A protein surface that mixes charged and greasy side chains poses an awkward problem: a binder has to cover the greasy parts while replacing the water it strips from the charges. Here an antibody Fv faced such a site on a Crinkler effector protein N-terminal domain-containing protein from Glomeromycetes.

Target sequence: MLGCIILGEENAFPVDFDTNKTIGHLKGAIKEQAGLVEPAHKLILWRVNIPENEKYEIHEGINIKEMFRGEKLVSDLKTIGQVFKIPPPSEHIHIIVELPATTVLMNRNINILSTI

Starting heavy and light chains: VH: QVQLVQSGAEVKKPGSSVKVSCKASGGISDNLRISWVRQAPGQGLEWMGWININSGIKNYAQKFQGRVIITADESSNTAYMELNSLKSEDTAVYYCAKFGDDDDDDDDDDDDDYDDIWGQGTMVTVSS VL: DIVLTQTPLSLPVSLGDQASISCRSSQSVVEYFGDIYFHWYLQKPGQSPKLLIYKVSNRASGVPDRFSGSGSGTDFTLKISRVEAEDLGVYFCSQESLGPRYTFGAGTKLELK

Modelled complex:
Amino acid sequence: MLGCIILGEENAFPVDFDTNKTIGHLKGAIKEQAGLVEPAHKLILWRVNIPENEKYEIHEGINIKEMFRGEKLVSDLKTIGQVFKIPPPSEHIHIIVELPATTVLMNRNINILSTI
Amino acid sequence: QVQLVQSGAEVKKPGSSVKVSCKASGGISDNLRISWVRQAPGQGLEWMGWININSGIKNYAQKFQGRVIITADESSNTAYMELNSLKSEDTAVYYCAKFGDDDDDDDDDDDDDYDDIWGQGTMVTVSS
Amino acid sequence: DIVLTQTPLSLPVSLGDQASISCRSSQSVVEYFGDIYFHWYLQKPGQSPKLLIYKVSNRASGVPDRFSGSGSGTDFTLKISRVEAEDLGVYFCSQESLGPRYTFGAGTKLELK
């Protein structure tokens, strides 16, 4: 399983992986598992390897590439087996999920309007 | 070949500040992370922090948080380390260094080409 | 932060001896995509430290093959098969944790008997 965390959230969650599935399929699984409203293909994934007991170092505004040697996954068509070491280290965050800034603002505006 | 040249030796009184410069020349890249490391006489190495000269992103060692200010001037490819509230225990040689990283390679077969570059060191003496 | 403990702190040798230096980390050294970010440095008197071995076992450019590194997890070793005069100096282990954040061992002085 791959450990995932949404940037700005405290809790990591596991996502099942199949090495033959694509990064695009992985984004779909993340969206479903986390209950995200954003379209799956607009999720921004960073490949990382962070021990779970250090997840509190992960916050909005952090530079994922510089601070965690994160690699942005730019091809949704690569397979999970092409991107991740198999088996992935246990009790680690393997993926940081970054939401598009515009989508986050639009979702907040929609929620405000719904409660009026 | 990148070279790192540091400013000259300094003698300081306790309670003052020191600012050491580190100029990069030759083989200039657009991704230049400069670390600062100090070594007290007869002692080991202490990493103080780094700055990416190009992005301005910084990371400080916890021991030095609040006392050290690391800055850069991208136009001159120069990093600076300023240490405040100096004590005699801060007497040391201060090095700047570019540590090897994975971003230096063009080839997956040679992605392990770690090349460190160290400045010559700057002696800072704190005495009353 | 990860603490690196080197043993011995002083290693007297005769030229031609084998030498072995150990370094133990307080927790497992970071691993990224199959690489373990643990390194060795040599500092000769009056000089800046020089990278000797990177990522456990890879010799830096110009480092003779009499130097070898090994280890994993928390235990790492540097070996010199036949000590030469140019090998004398202080050896430091180091690691890169998240951030990256660097720590160094206290050093092992390789010196003549």

All structures and binding changes were computed from predicted interfaces, and none was measured. Numbering ran sequentially along each chain, without an antibody scheme. Each trial was compared with the parent, the best design up to that point.

The first trial changed Y to Q at light position 37, in CDR-L1. The starting design had no reliable placement on the target, so the tyrosine had no assignable contacts. Predicted affinity was about the same, and the parent stayed. The glutamine only grazed target R69, apparently too little to matter.

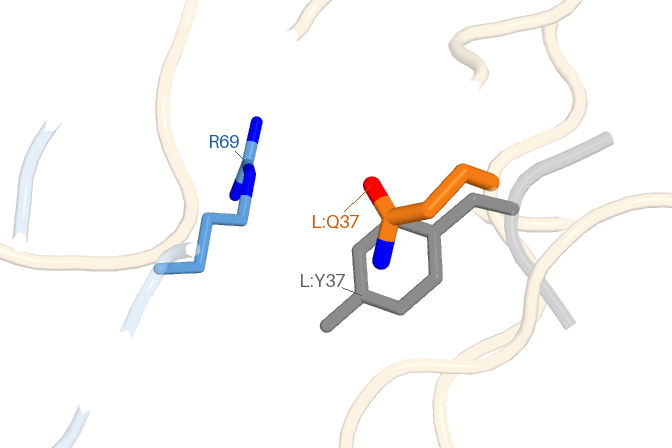
Y to Q at light position 37 near target R69, with the old side chain gray, the new one orange and the target blue. In every panel, a dashed line is a polar contact in that particular model; some don't hold up in repeat predictions, and the text doesn't count them.

Next came R to N at heavy position 33, in CDR-H1, where the arginine's partners were likewise unknown. The calculation disfavored the substitution, and it was dropped. The placement remained uncertain, leaving no contacts to explain the result.

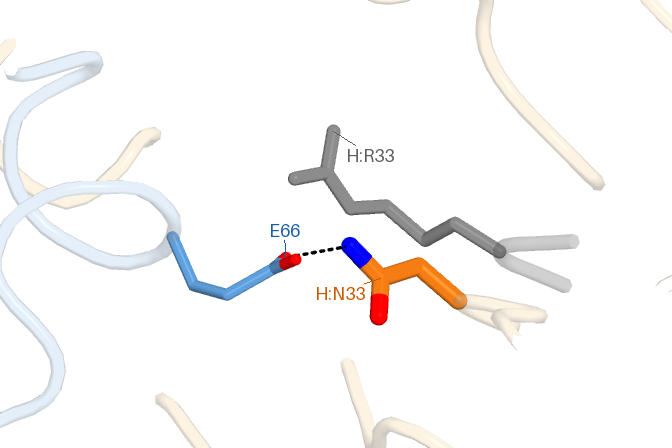
R to N at heavy position 33, with target E66.

In CDR-L3, L to T at light position 98 replaced another residue without assignable contacts. Predicted affinity was lower, so leucine stayed. This variant also lacked a dependable pose, and any cost from losing hydrophobic surface was conjecture.

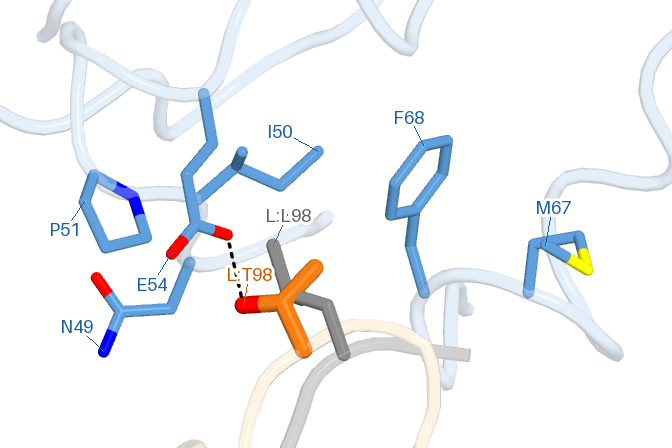
L to T at light position 98, with target N49, P51, E54 and F68.

G to I at light position 34 added a branched side chain to CDR-L1, where the glycine's contacts were undefined. The calculation was essentially indifferent, and glycine was retained. The isoleucine found no consistent partner on the target.

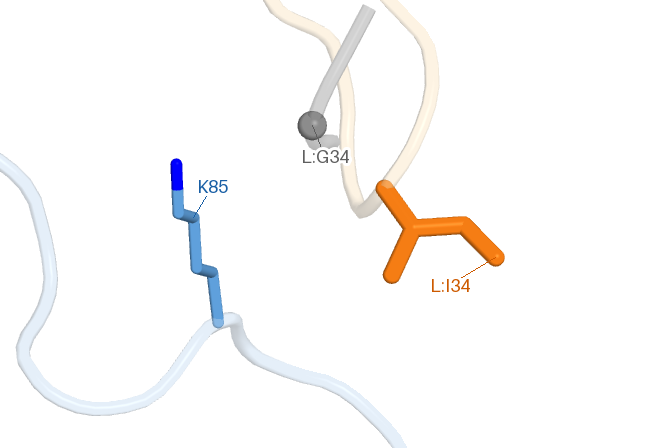
G to I at light position 34, with target K85.

The leucine of CDR-L3, still without known partners, was then changed from L to F at light position 98. The modelled interface improved, and this design became the parent. The phenylalanine lay against target N49, P51 and H92. A flat aromatic ring probably suited the proline and histidine rings better than leucine or threonine could.

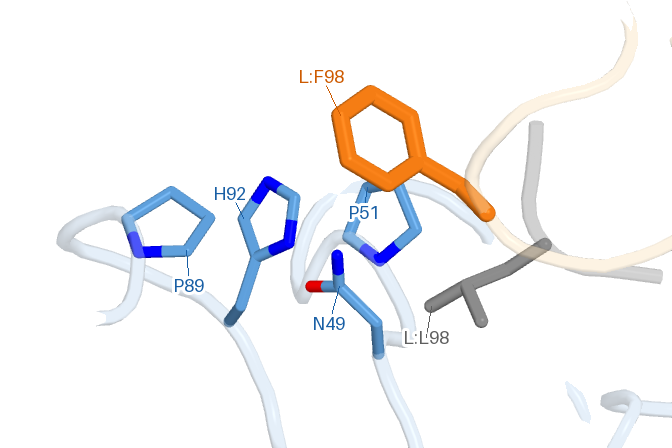
L to F at light position 98 near target N49, P51 and H92, with the old binder laid onto the new pose.

The following trial combined I to T at heavy position 57, G to L at light position 99 and P to R at light position 100. In CDR-H2, the isoleucine had touched target N63, E66 and M67. In CDR-L3, the glycine backbone had hydrogen-bonded to target R69, and the proline had rested against that residue. Predicted affinity was higher, and all three substitutions were carried forward.

In a shifted pose, heavy T57 touched target E66 and M67, while light L99 met target E54 and F68. Light R100 hydrogen-bonded to the backbone of target E66 and lay against M67 and the like-charged R69. Heavy D102 gained a salt bridge to target R69, although some CDR-L1 contacts disappeared. This trial alone could not apportion the credit.

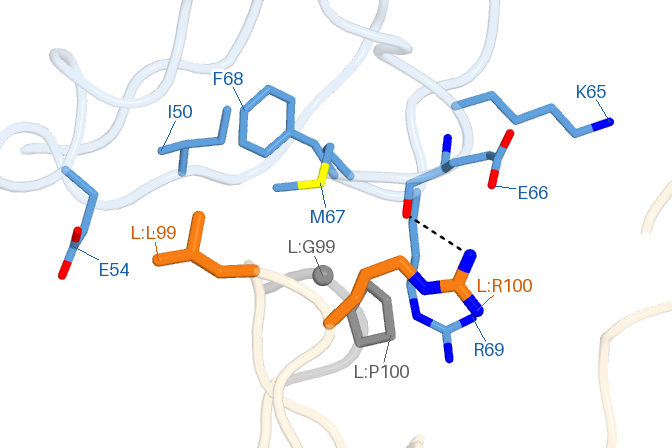
P to R at light position 100 and G to L at light position 99, with target E54, E66, M67, F68 and R69.

R to P at light position 100 then reverted only the arginine, which had contacted target E66, M67 and R69. The modelled interface deteriorated sharply, and arginine was kept. Proline touched only target M67, and the heavy D102 salt bridge vanished. The arginine's reach and hydrogen bond apparently outweighed any repulsion from target R69.

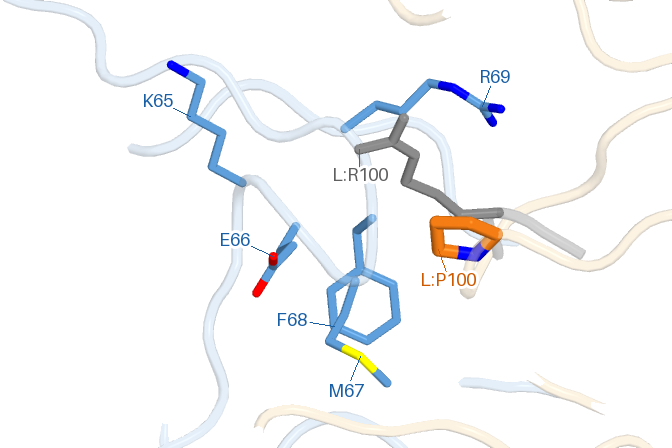
R to P at light position 100, with target E66, M67 and R69.

Another trial joined F to L at light position 98, L to G at light position 99 and Y to I at light position 102. The phenylalanine had covered target N49, P51 and H92, and the leucine target E54 and F68, while the tyrosine had no persistent contact. The calculation disfavored the set, and the parent stood.

Light L98 reached only target N49, and light G99 merely brushed target M67 and R69. The pose moved, restoring some CDR-L1 contacts but breaking the light R100 hydrogen bond and the heavy D102 salt bridge. Thinner CDR-L3 packing was a plausible cause, though no substitution was isolated.

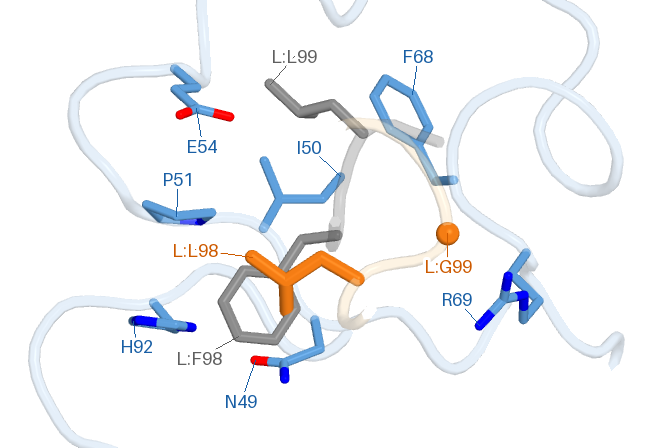
F to L at light position 98 and L to G at light position 99, with target N49, P51, E54, F68 and H92.

V to L at light position 30 lengthened a CDR-L1 residue that had no stable target contact. Predicted affinity was higher, giving a new parent. The leucine skimmed target N49 and R69, and heavy T57 gained a hydrogen bond to target E66. Such faint direct contact suggested an indirect effect on how the antibody sat.

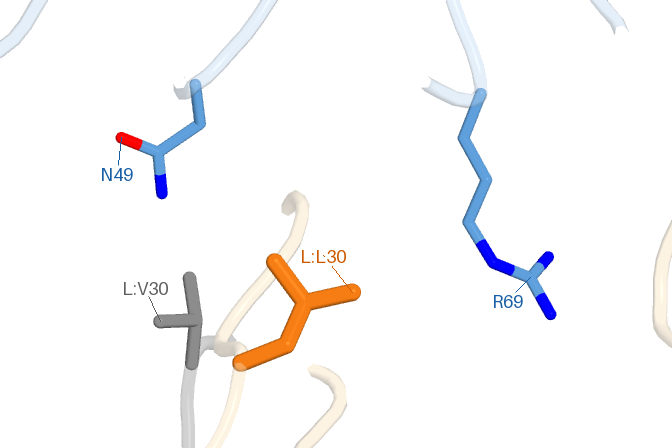
V to L at light position 30, with target N49 and R69.

Nearby, Y to W at light position 32 replaced a tyrosine that lay against target R69 and hydrogen-bonded to the backbones of target R47 and R69. The modelled interface was about as good as before, and tyrosine stayed. Tryptophan covered target V48, N49 and R69, perhaps making up in packing what it lost in hydrogen bonds.

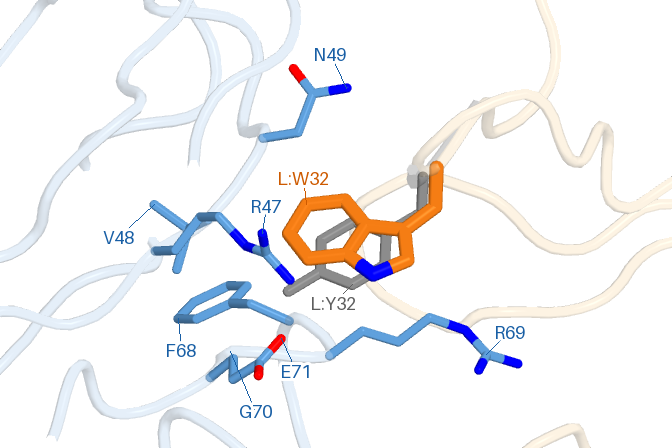
Y to W at light position 32, with target R47, V48, N49 and R69.

The same tyrosine, with the same contacts, was next changed from Y to D at light position 32. Predicted affinity was far lower, and the variant was discarded. Aspartate hydrogen-bonded to target N49 but supplied none of the ring's packing. Heavy S55 and T57 also lost their hydrogen bonds to target E66, and heavy D101 its salt bridge to target R69. Beside the tryptophan result, this suggested a need for bulk here.

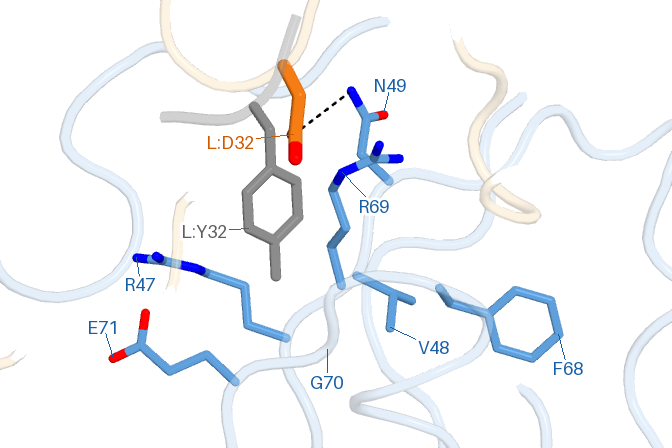
Y to D at light position 32, with target R47, N49 and R69.

S to Y at heavy position 55 was tried together with E to I at light position 31 and Y to M at light position 37. The serine had hydrogen-bonded to target E66. The glutamate had paired with target K85 and bonded through its backbone to target N49, while the tyrosine had both packed against and hydrogen-bonded to target R69. The modelled interface deteriorated, and none was kept.

Heavy Y55 touched target E66 without a hydrogen bond, light I31 retained only the backbone bond, and light M37 scarcely reached target R69. New packing by light F33 and F98 seemingly failed to offset the combined polar losses.

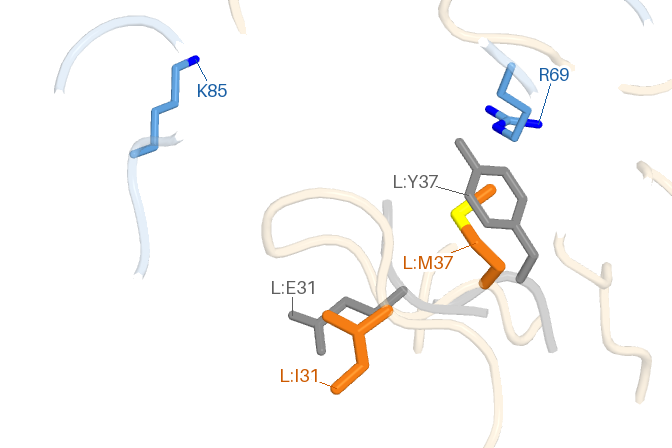
E to I at light position 31 and Y to M at light position 37, with target R69 and K85.

In CDR-H3, D to Y at heavy position 101 replaced an aspartate salt-bridged to target R69. Predicted affinity hardly moved, so the parent remained. The tyrosine hydrogen-bonded to target R69 through its backbone, suggesting that this particular charge was replaceable.

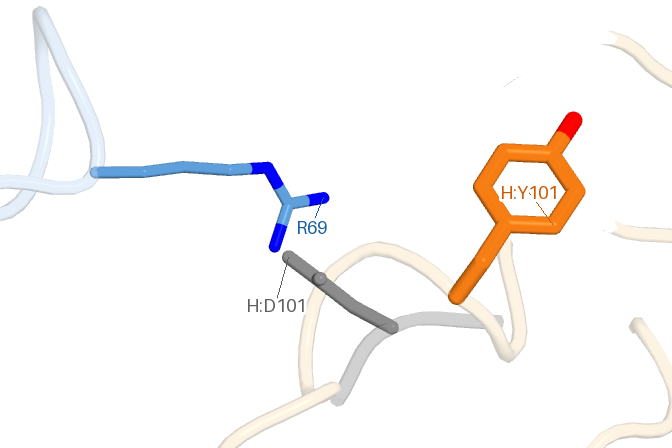
D to Y at heavy position 101, with target R69.

E to Y at light position 31 exchanged the glutamate that contacted target K85 and N49. The calculation favored this substitution, and it entered the parent. The new ring rested against target R69. Light L30 now packed against target I86, while light Y32 gained contact with target R47 and a hydrogen bond to the backbone of target V48. The benefit may have come from this resettling of CDR-L1 as much as from the ring itself.

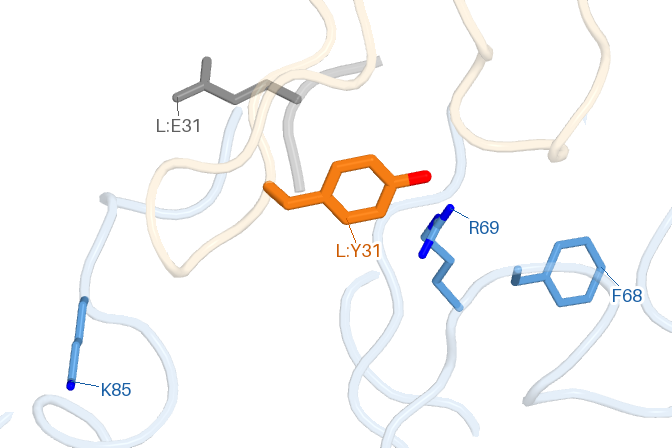
E to Y at light position 31, with target F68, R69 and K85.

E to D at light position 96 shortened a CDR-L3 side chain that formed a salt bridge with target R69. Predicted affinity was much lower, and glutamate stayed. Aspartate kept the bridge and added a backbone hydrogen bond. However, light Y37 lost its hydrogen bond to target R69, and light R100 its packing against target M67 and F68. Despite gains elsewhere, the shorter acid probably held the arginine in a geometry that suited its neighbors poorly.

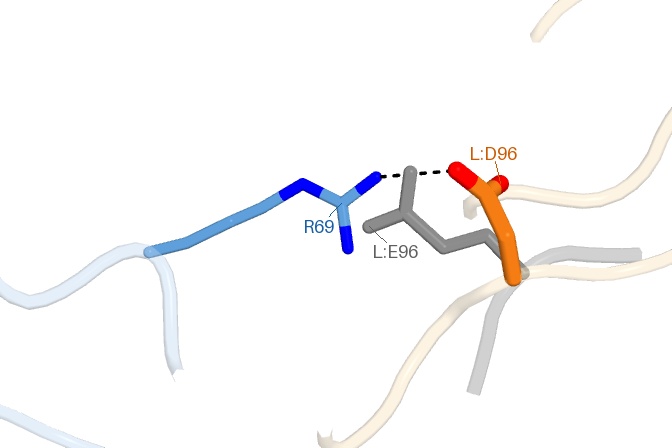
E to D at light position 96, with target R69.

T to W at heavy position 57 enlarged a residue that hydrogen-bonded to target E66 and touched both E66 and M67. The substitution was disfavored by the calculation and set aside. Tryptophan spread across target G61, I62, N63, E66 and M67 but lacked the hydrogen bond, and light Y32 lost contacts with target V48, N49 and P88. Added bulk at one edge may have unsettled the other.

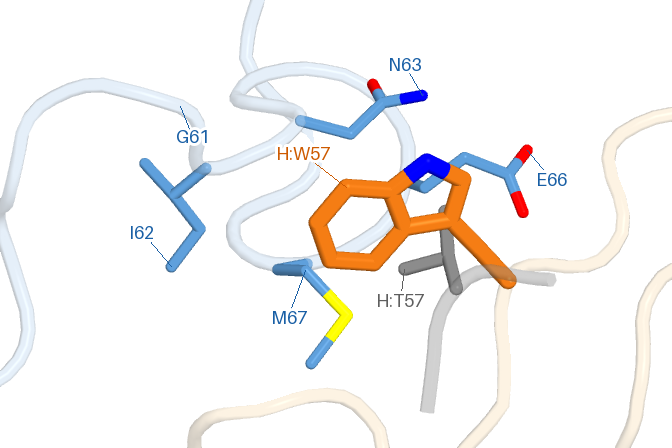
T to W at heavy position 57, with target G61, I62, N63, E66 and M67.

A CDR-L1 trial combined Y to S at light position 31, Y to F at light position 32 and Y to H at light position 37. Light Y31 and Y37 had both lain against target R69, the latter with a hydrogen bond. Light Y32 had touched target R47, V48, N49, F84 and P88 and bonded to the backbones of target V48 and I86. The modelled interface deteriorated greatly, leaving the parent in place.

Light S31 bonded through its backbone to target N49, light F32 touched only target N49 and R69, and light H37 met target R69 without a hydrogen bond. Light L30 also left target I86. The tyrosines probably supported the loop through both rings and hydroxyls, but their shares could not be separated.

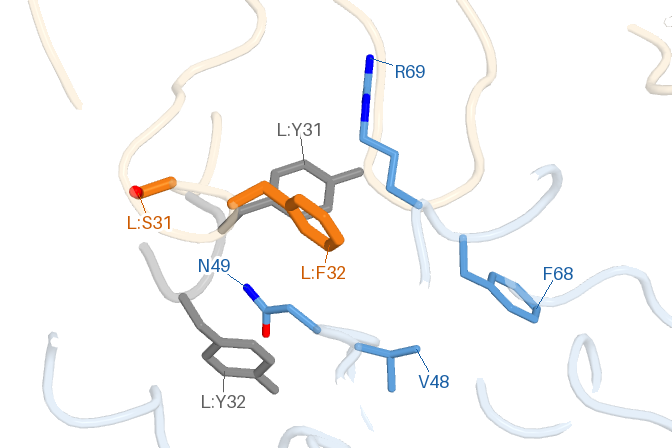
Y to F at light position 32 and Y to S at light position 31 near target V48, N49, F68 and R69, with the old binder laid onto the new pose.

The best design overall was thus the parent carrying heavy T57 and light L30, Y31, F98, L99 and R100. Its predicted affinity was far higher than that of the start, and its interface was modelled with confidence.

Final heavy and light chains: VH: QVQLVQSGAEVKKPGSSVKVSCKASGGISDNLRISWVRQAPGQGLEWMGWININSGTKNYAQKFQGRVIITADESSNTAYMELNSLKSEDTAVYYCAKFGDDDDDDDDDDDDDYDDIWGQGTMVTVSS VL: DIVLTQTPLSLPVSLGDQASISCRSSQSVLYYFGDIYFHWYLQKPGQSPKLLIYKVSNRASGVPDRFSGSGSGTDFTLKISRVEAEDLGVYFCSQESFLRRYTFGAGTKLELK

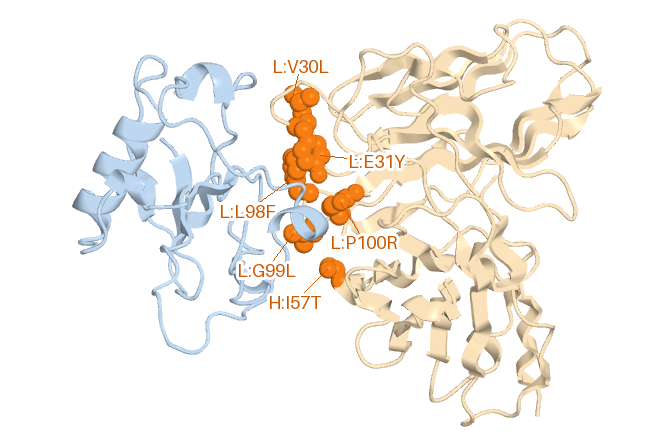
The whole final complex, with the target pale blue, the binder pale orange and side chains that differ from the start as orange spheres.

Taken together, the predictions favored a binder that surrounded target R69 with rings and acids: tyrosines at light positions 31 and 37, a full-length glutamate at light 96 and a more dispensable aspartate at heavy 101. They favored a large aromatic at light 32 against the target surface around V48 and N49, and phenylalanine at light 98 against target P51 and H92. Arginine at light 100 was preferred to proline for reaching the backbone of target E66, with light L99 alongside covering target E54 and F68. On the heavy chain, the small polar N52, S55 and T57 hydrogen-bonded to target E66, while W50 lay over target E66 and M67.

The calculation argued against shortening light E96, putting a small acid at light 32 or crowding heavy 57 with tryptophan. It also disfavored combinations that thinned CDR-L3 or stripped CDR-L1 of its tyrosines. Neither a conserved charge nor broader local contact was enough to preserve predicted affinity when other parts of the interface lost their hold.